The target is CutA1 divalent ion tolerance protein, from Nitratidesulfovibrio, and the binder is a small designed protein of 67 residues.

Target sequence: MAVIVYMTAPNPEEAERIGRILVERRLAACVNVLGSIRSIYHWAGDIQTETETAFIAKTTDALVPALTEAVLQLHPYEVPCVATLPITGGSAAFLGWIDEVTRKEP

Starting binder sequence: NEFEDLLARAISDPHTKKEDAKFFREILEAYRRGDYKRAEELLAYMYENSEGKIRRFVAKLMRLLAQ

Modelled complex:
């Protein structure tokens, strides 16, 4: 039901911009901008170490396709990181709030 | 060749910004039609307006083009 969507962005400004839109559209109940990360990856034939910003959305499983499409359109990367993690439990009030907020029309 | 191969990889890589991929595609197209002056102009523009991996990558492409 409830899920965390893990995302990255090139900088905190982009993470905040995308996160605000996701919340405004009620595609996410909330977004947390977690801060600076060091990303290590193969790119164009070499291993790169670059600074990025990690952020997460808390939403429902049903909204993941729409959230993913929105992020693909908004994101500065051609193929952005968007990966879901199930929320297997937690406080009933908090999980209920996620469902309630994301059921409303934006 | 190496110039084309590196550009093709950068264009399709997940960590490439859309705006950089646009420049890379334009550079590749110019190179393939033999317009090396245009390719060089675009690379020089990117070098002056980028940092980090993009700047290092563009510098490498400029060296390859100069050969």
């Amino acid at each position: 039901m409830a899920v965390i969507v893990y995302m990255t962005a090139p900088n905190p400004e982009e993470a905040e911009r995308i996160g605000r839109i996701l919340v405004e559209r009620r595609l996410a109940a909330c977004v947390n901008v977690l801060g600076s990360i060091r990303s290590i990856y193969h790119w164009a034939g070499d291993i790169q170490t670059e600074t990025e910003t990690a952020f997460i959305a808390k939403t429902t499983d049903a909204l993941v396709p729409a959230l993913t499409e929105a992020v693909l359109q908004l994101h500065p990367y051609e193929v952005p990181c968007v990966a879901t993690l199930p929320i297997t439990g937690g406080s009933a009030a908090f999980l209920g709030w996620i469902d309630e907020v994301t059921r409303k029309e934006p | 060749n190496e110039f084309e191969d590196l550009l093709a990889r950068a264009i399709s890589d997940p960590h490439t910004k859309k705006e950089d991929a646009k420049f890379f595609r334009e550079i590749l197209e110019a190179y393939r039609r033999g317009d090396y002056k245009r390719a060089e102009e675009l690379l020089a523009y990117m070098y002056e307006n980028s940092e980090g991996k993009i700047r290092r990558f563009v510098a490498k492409l400029m060296r390859l083009l100069a050969q």

Every structure and every outcome here is computed: a structure prediction model's scoring of the interface supplies them, and nothing has been measured.

The first round takes Ile54, in the binder's helix 4, and makes the swap Ile54Met. Does a different nonpolar side chain serve as well here?

Result: Ile54Met is a poorer predicted binder, so the starting design remains the running best. Ile54 rests against the target's Trp43. With Met54 the model settles on no trustworthy placement, so there are no new contacts to compare. Both side chains are nonpolar and similar in size, and the contacts don't explain the drop.

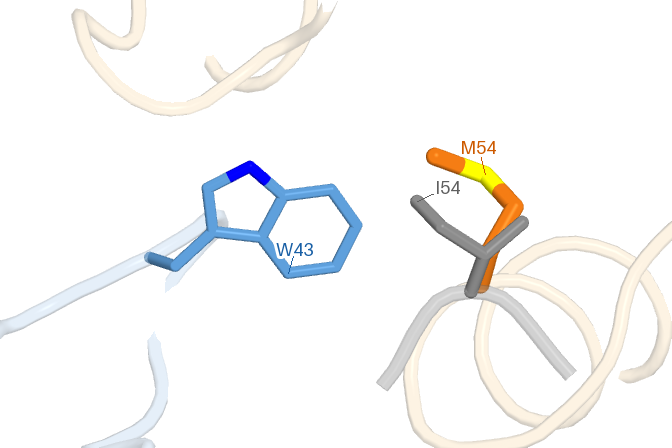
Close-up of Ile54Met beside the target's Trp43, with the old side chain gray, the new one orange and the target blue. Throughout, dashed lines are the polar contacts of just the one model drawn; the text follows the consensus of the predictions, so the two can differ.

The next round moves one residue back along helix 4, to Lys53, with the swap Lys53Ile. What happens when a charged side chain becomes a greasy one?

Result: the design is predicted to bind more weakly, and the swap is dropped. Lys53 hydrogen-bonds to the target's Tyr41, lies against Trp43, Gln48 and Glu50, and uses its own backbone for a hydrogen bond to Glu50. The model offers no reliable pose with Ile53. A likely reason is that isoleucine's side chain can neither hydrogen-bond nor carry a charge to match Glu50.

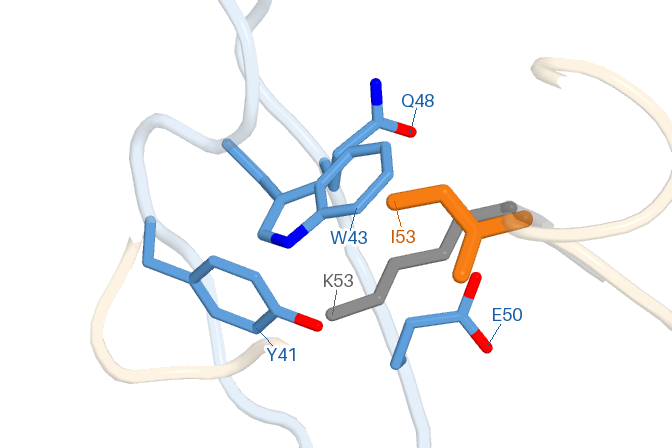
Close-up of Lys53Ile, with the target's Tyr41, Trp43, Gln48 and Glu50.

Now helix 1 of the binder, where the swap is Ala10Gln. Is there room for a longer, polar side chain?

Result: Ala10Gln is a poorer predicted binder, and the running best stands. Ala10 is a small residue sitting against the target's Trp43. Once Gln10 replaces it, the modelled interface is no longer confident. Size is the probable problem, since glutamine is much bulkier than alanine.

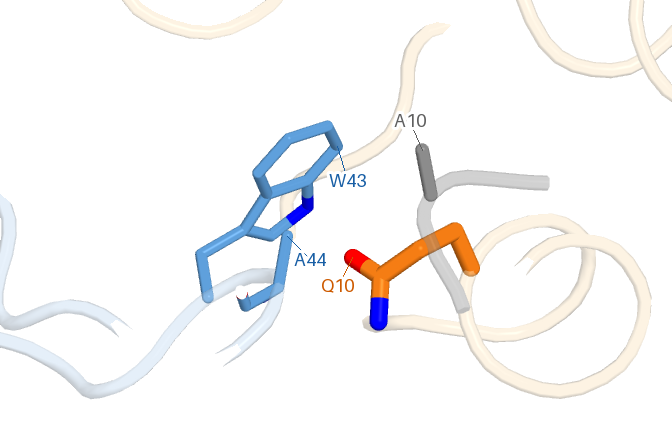
Close-up of Ala10Gln, with the target's Trp43 and Ala44.

Back at position 53 in helix 4, the swap is Lys53Arg. This one keeps the positive charge. Is that enough?

Result: no, it is predicted to bind more weakly than the running best, which stays unchanged. Lys53 has the same partners as before: Tyr41, Trp43, Gln48 and Glu50 on the target. The model can't place Arg53 with confidence. Charge alone evidently doesn't satisfy this position; arginine's larger head group may be part of the trouble.

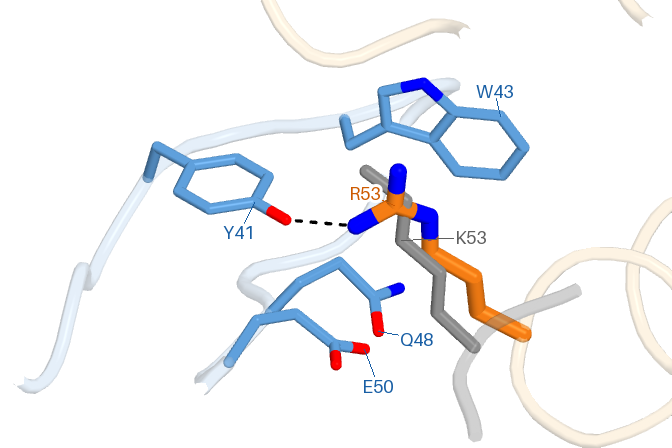
Close-up of Lys53Arg, with the target's Tyr41, Trp43, Gln48 and Glu50.

Arg9, in helix 1, is next, with the swap Arg9Leu. Does the interface need the charge here?

Result: the two designs are predicted to bind about equally well, so the swap isn't carried forward. Arg9 touches the target's Ala44, and so does Leu9. Alanine is small and uncharged, which probably explains why losing the positive charge costs so little.

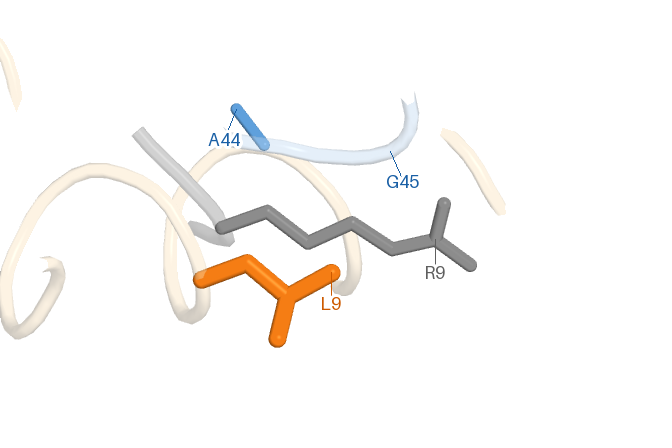
Close-up of Arg9Leu, with the target's Ala44 and Gly45.

Position 54 in helix 4 returns with a slightly smaller side chain, Ile54Val. How much does one carbon matter?

Result: hardly at all, as the predicted binding is level with the running best, which is kept. Val54 still lies against the target's Trp43, as Ile54 does, although the binder's Ala10 loses its own contact with that tryptophan. Valine is nonpolar too, and it seems to cover enough of Trp43 to serve.

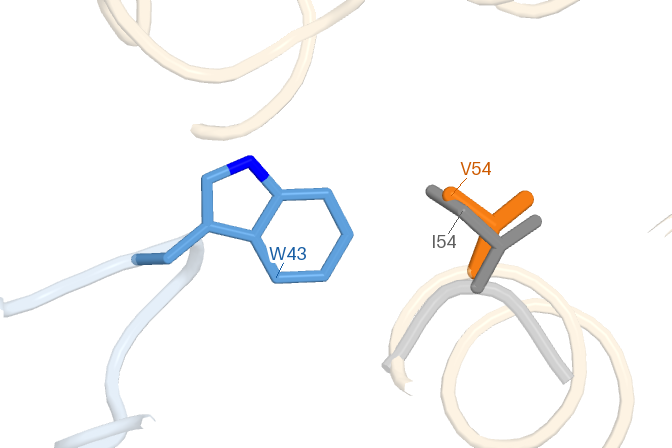
Close-up of Ile54Val, with the target's Trp43.

His15 sits in the loop between helices 1 and 2, and the swap is His15Ile. Can an aliphatic side chain stand in for an aromatic one?

Result: it makes no real difference to predicted binding, and His15 stays. His15 touches the target's Tyr41 and Tyr77; Ile15 keeps Tyr41, gives up Tyr77 and meets Trp43. Elsewhere on the binder, Pro14 gains a backbone-to-backbone hydrogen bond with Val79 and Lys53 touches Tyr41, while Lys17 leaves Pro10, Arg25 loses its salt bridge with Glu78 and Phe57 leaves Ala44. Gains and losses appear to offset each other.

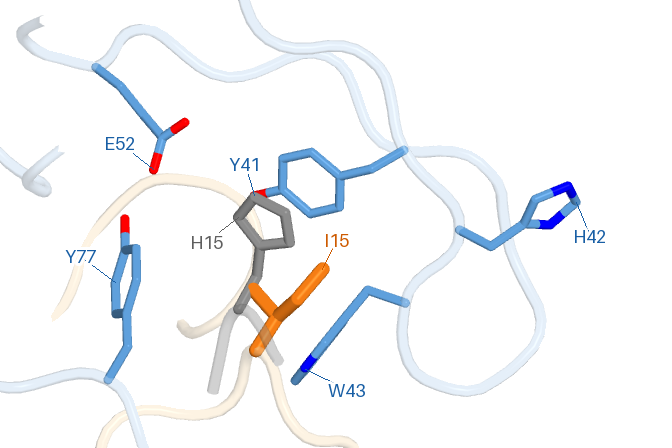
Close-up of His15Ile, with the target's Tyr41, His42, Trp43, Glu52 and Tyr77.

Lys53 in helix 4 is tried again, this time with its charge reversed: Lys53Glu. What should a negative side chain do here?

Result: Lys53Glu is a poorer predicted binder, and lysine is retained. The lysine lies near the target's Glu50 and hydrogen-bonds to Tyr41. With Glu53, no dependable arrangement emerges. Like charges repel, so a glutamate facing Glu50 is a plausible cause.

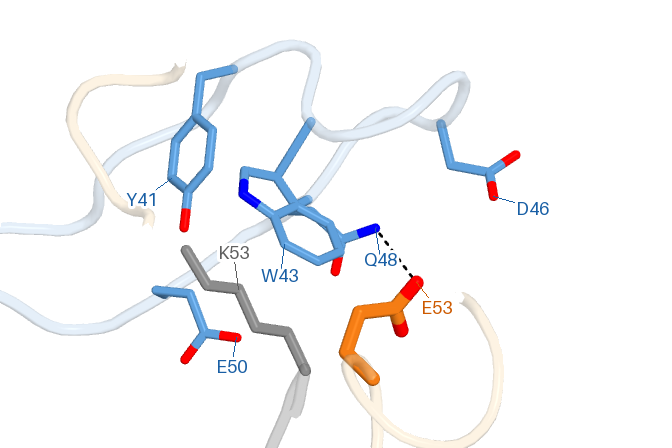
Close-up of Lys53Glu, with the target's Tyr41, Trp43, Asp46, Gln48 and Glu50.

Ile11 belongs to helix 1, and the swap is Ile11Val. Is this small trim noticed?

Result: predicted binding is essentially unchanged, and the running best remains in place. Ile11 has only a marginal contact with the target's Glu78, and Val11 has the same. The binder's Ala10 no longer touches Trp43 in this model. A residue so slightly involved in the interface probably has little to lose from a small change in size.

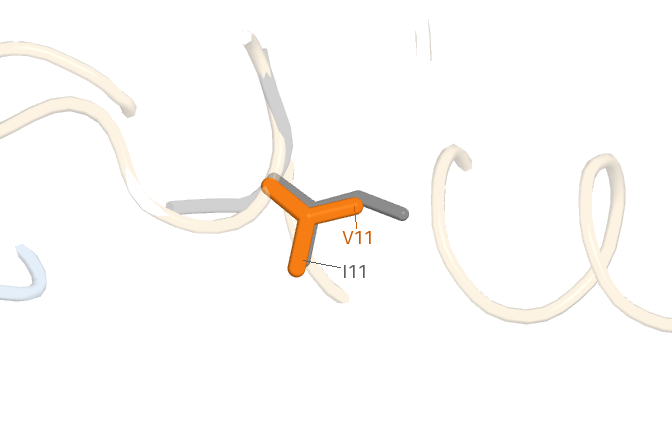
Close-up of Ile11Val, where no target residue is close enough to be drawn.

At position 10 in helix 1, the swap is now Ala10Leu. If glutamine's polarity were the obstacle, would a nonpolar side chain do better?

Result: it doesn't, being predicted to bind more weakly than the running best, so Ala10 stays. The alanine sits against the target's Trp43, and Leu10 leaves the model without a confident interface. Leucine is nonpolar but large, which again points to size as the likely limit.

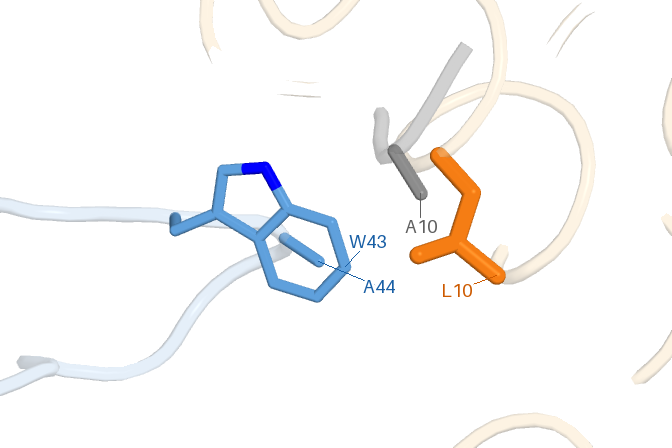
Close-up of Ala10Leu, with the target's Trp43 and Ala44.

Asp13, in the loop after helix 1, undergoes the swap Asp13Phe. Can a large aromatic ring replace a small acid?

Result: the outcome is a tie in predicted binding, and Asp13 is kept. Asp13 touches the target's Trp43; Phe13 touches both His42 and Trp43. Other parts of the binder change as well. His15 gains a hydrogen bond to Glu52 and Lys53 a salt bridge with Glu50, but Lys53 loses its backbone hydrogen bond to Glu50, Arg56 its salt bridge with Glu50, and Lys17 its contact with Pro10. The added aromatic contact seems to be balanced by these losses.

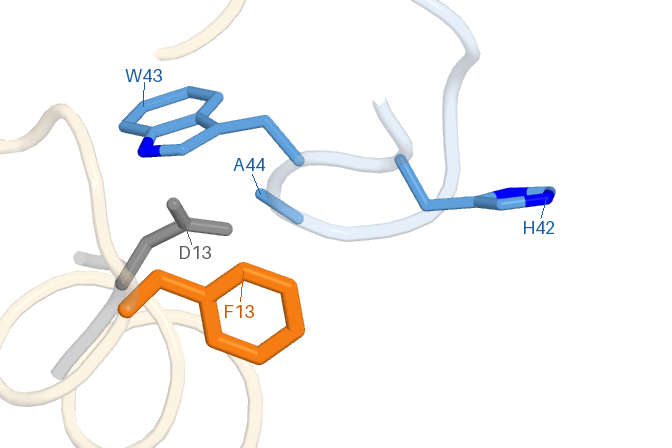
Close-up of Asp13Phe, with the target's His42, Trp43 and Ala44.

Position 10 in helix 1 now goes smaller, with the swap Ala10Gly. Does the interface miss a single methyl group?

Result: barely, if at all; it is predicted to bind about as well as the running best, which doesn't change. Gly10 makes only faint contact with the target's Trp43 and Ala44, where Ala10 rests more fully on Trp43. Lys17 also leaves Pro10, and Glu50 loses both its salt bridge with Arg56 and the hydrogen bond from Lys53's backbone. A smaller residue is tolerated, which fits the idea that space is tight here.

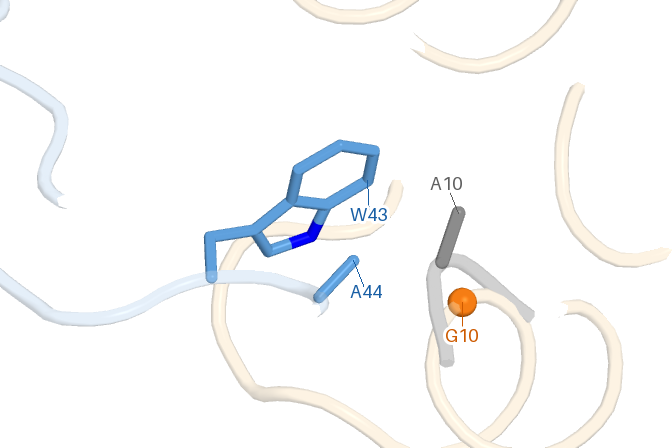
Close-up of Ala10Gly, with the target's Trp43 and Ala44.

The same helix 1 position then receives an aromatic side chain, Ala10Tyr. Could a ring pair well with the neighboring tryptophan?

Result: Ala10Tyr is a poorer predicted binder, and alanine holds its place. Ala10 lies against the target's Trp43, but with Tyr10 the model finds no pose it can support. Tyrosine's bulk is the simplest explanation, in line with glutamine and leucine at this site.

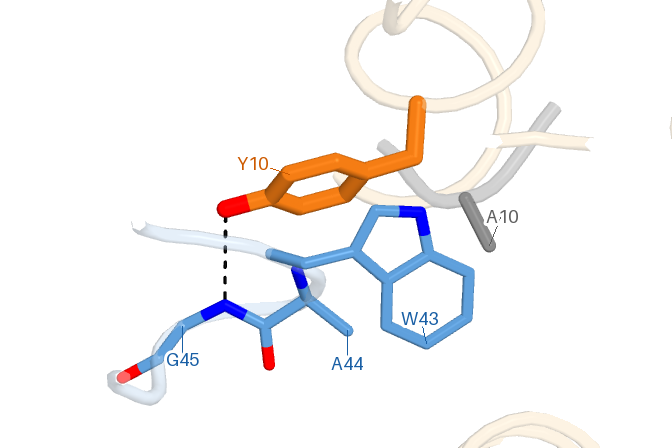
Close-up of Ala10Tyr, with the target's Trp43, Ala44 and Gly45.

The loop residue His15 comes up again, with the swap His15Phe. This keeps an aromatic ring but removes its polar nitrogens. Does that help or hurt?

Result: it is a better predicted binder, and His15Phe is carried into the running best. His15 touches the target's Tyr41 and Tyr77, whereas Phe15 touches Tyr41 and Glu52. The contact count alone doesn't account for the gain. A less polar ring beside Tyr41 may be what helps.

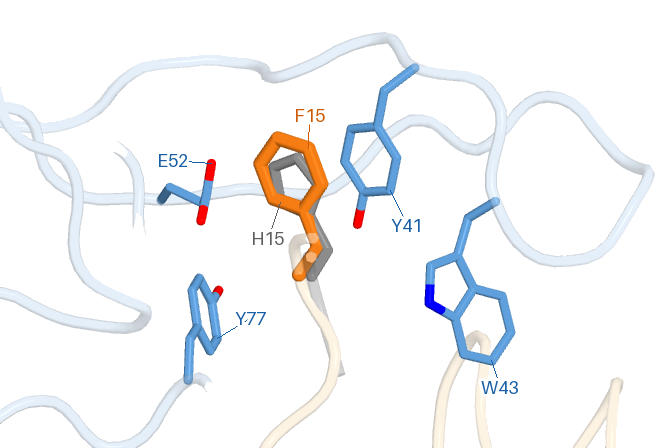
Close-up of His15Phe, with the target's Tyr41, Trp43, Glu52 and Tyr77.

With Phe15 in place, the loop's Asp13 is changed by the swap Asp13Asn. The two side chains are nearly the same size, so does the charge matter?

Result: this design is predicted to bind far more weakly, and Asp13 is kept. Asp13 touches the target's Trp43, and its side chain hydrogen-bonds to the backbone of Ala44. Asn13 yields no confident interface. Lost charge is a tempting answer, but Asp13Phe also removes it and, before Phe15 arrives, comes out level. The contacts leave this drop unexplained.

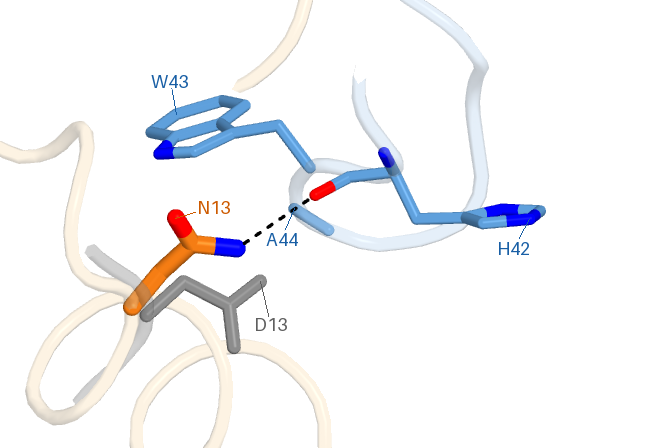
Close-up of Asp13Asn, with the target's His42, Trp43 and Ala44.

Leu6, near the start of helix 1, is next, with the swap Leu6Tyr. Can a bigger side chain find something to hold at this edge?

Result: predicted binding stays where it was, and Leu6 remains. Leu6 makes slight contact with the target's Ala44, and Tyr6 adds only a similarly slight one with Gly45. Meanwhile the binder's Asp13 loses its contact with Trp43. The larger side chain probably gains too little here to matter.

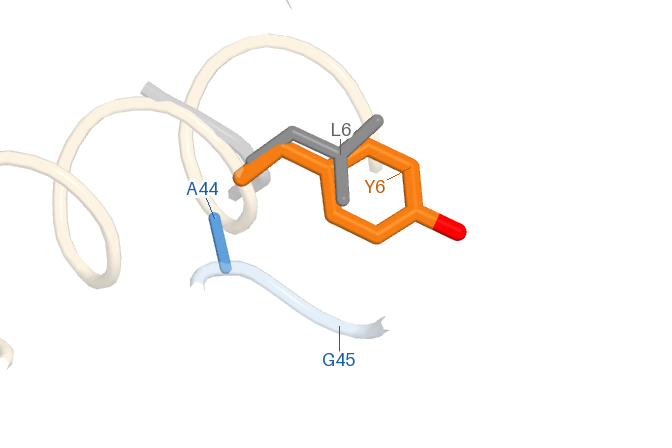
Close-up of Leu6Tyr, with the target's Ala44 and Gly45.

Ile54Val, in helix 4, is now repeated on the design that carries Phe15. Does the changed loop alter the answer?

Result: it doesn't, since the swap is again about even in predicted binding, and Ile54 is retained. Ile54 lies against the target's Trp43, while Val54 only grazes it, and Ala10 loses its contact with the same residue. Valine's smaller size likely explains the thinner contact, yet the prediction shows no clear cost.

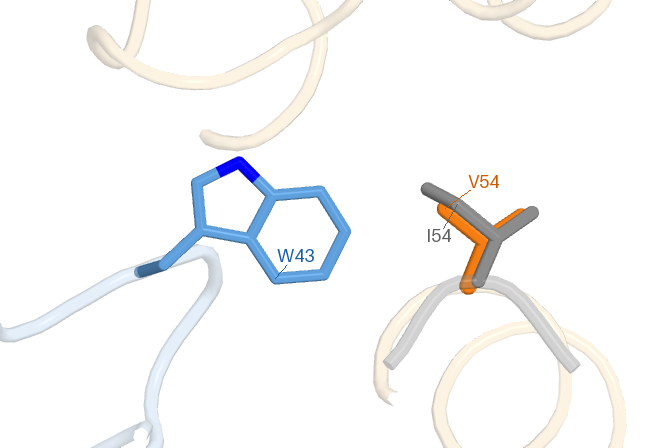
Close-up of Ile54Val in the design carrying Phe15, with the target's Trp43.

Ala21 lies in helix 2, and the swap is Ala21Val. What can two extra carbons do?

Result: the design is predicted to bind far more tightly, and Ala21Val joins His15Phe in the running best. Ala21 makes only light contact with the target's Glu78, while Val21 sits firmly against it, probably because it is larger. Phe15 shifts too: it leaves Glu52, touches Tyr77 and Cys81, and forms a backbone-to-backbone hydrogen bond with Val79. The contacts can't say how much of the gain comes from each change.

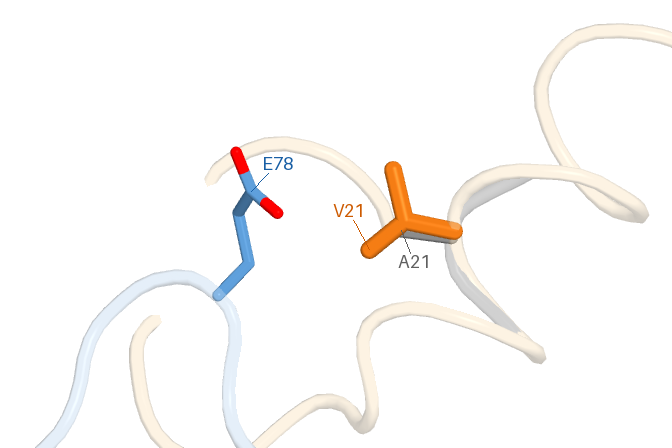
Close-up of Ala21Val, with the target's Glu78.

With Val21 present, the loop's position 15 is changed once more, by the swap Phe15Leu. Is a nonpolar side chain sufficient, or does the ring matter?

Result: Phe15Leu is predicted to bind far more weakly, so Phe15 stays. Phe15 touches the target's Tyr41, Tyr77 and Cys81 and has the backbone bond with Val79; Leu15 keeps only Tyr41. Lys53 gains a contact with Tyr41, but Pro14 loses its backbone hydrogen bond to Trp43, and Thr16 loses both its contact with Trp43 and its backbone-to-backbone bond with Glu78. The missing aromatic ring is a reasonable suspect.

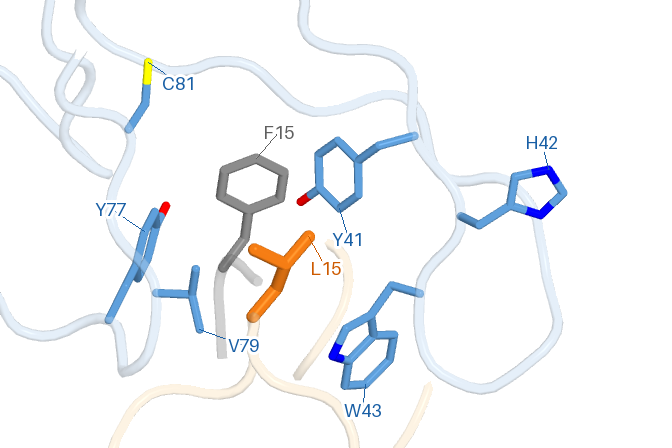
Close-up of Phe15Leu, with the target's Tyr41, His42, Trp43, Tyr77, Val79 and Cys81.

The overall best is the starting design with two swaps, His15Phe and Ala21Val, and it is a far better predicted binder than the start.

Final binder sequence: NEFEDLLARAISDPFTKKEDVKFFREILEAYRRGDYKRAEELLAYMYENSEGKIRRFVAKLMRLLAQ

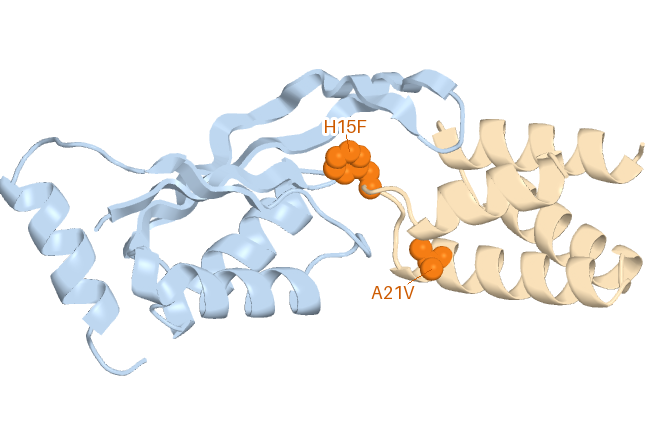
The whole final complex, with the target pale blue, the binder pale orange and the side chains that differ from the start shown as orange spheres.

What does this target want from a binder? The predictions favor an aromatic, nonpolar side chain at loop position 15, near the target's Tyr41, Tyr77 and Cys81. Phenylalanine does better than histidine, isoleucine only matches histidine, and leucine falls far behind phenylalanine once Val21 is present. At position 21 in helix 2, they favor valine over alanine against Glu78, though the accompanying shift of Phe15 clouds the reason.

Around the target's Trp43, position 10 should stay small: alanine and glycine are about even, while glutamine, leucine and tyrosine all do worse. Position 54 accepts isoleucine or valine but not methionine, for reasons the contacts don't show. Position 53 calls for lysine itself, near Tyr41 and Glu50; isoleucine, arginine and glutamate are all poorer. Asp13 is best left alone. Asparagine does great harm there with Phe15 present, while phenylalanine is neutral in the original design, so no simple rule covers both.

Positions 6, 9 and 11 tolerate the single swaps tried and offer little visible return. Other modelled contacts are never tested by a swap of their own: Lys18 to the backbone of Leu72, Gln73 and His75, Arg56 with Gln48 and Glu50, and Lys60 with Asp46. Keeping those positive side chains is a sensible default, not a demonstrated need. Above all, the predictions favor avoiding bulk at position 10, a lost or reversed charge at position 53, and the loss of the aromatic ring at position 15 once Val21 is in place.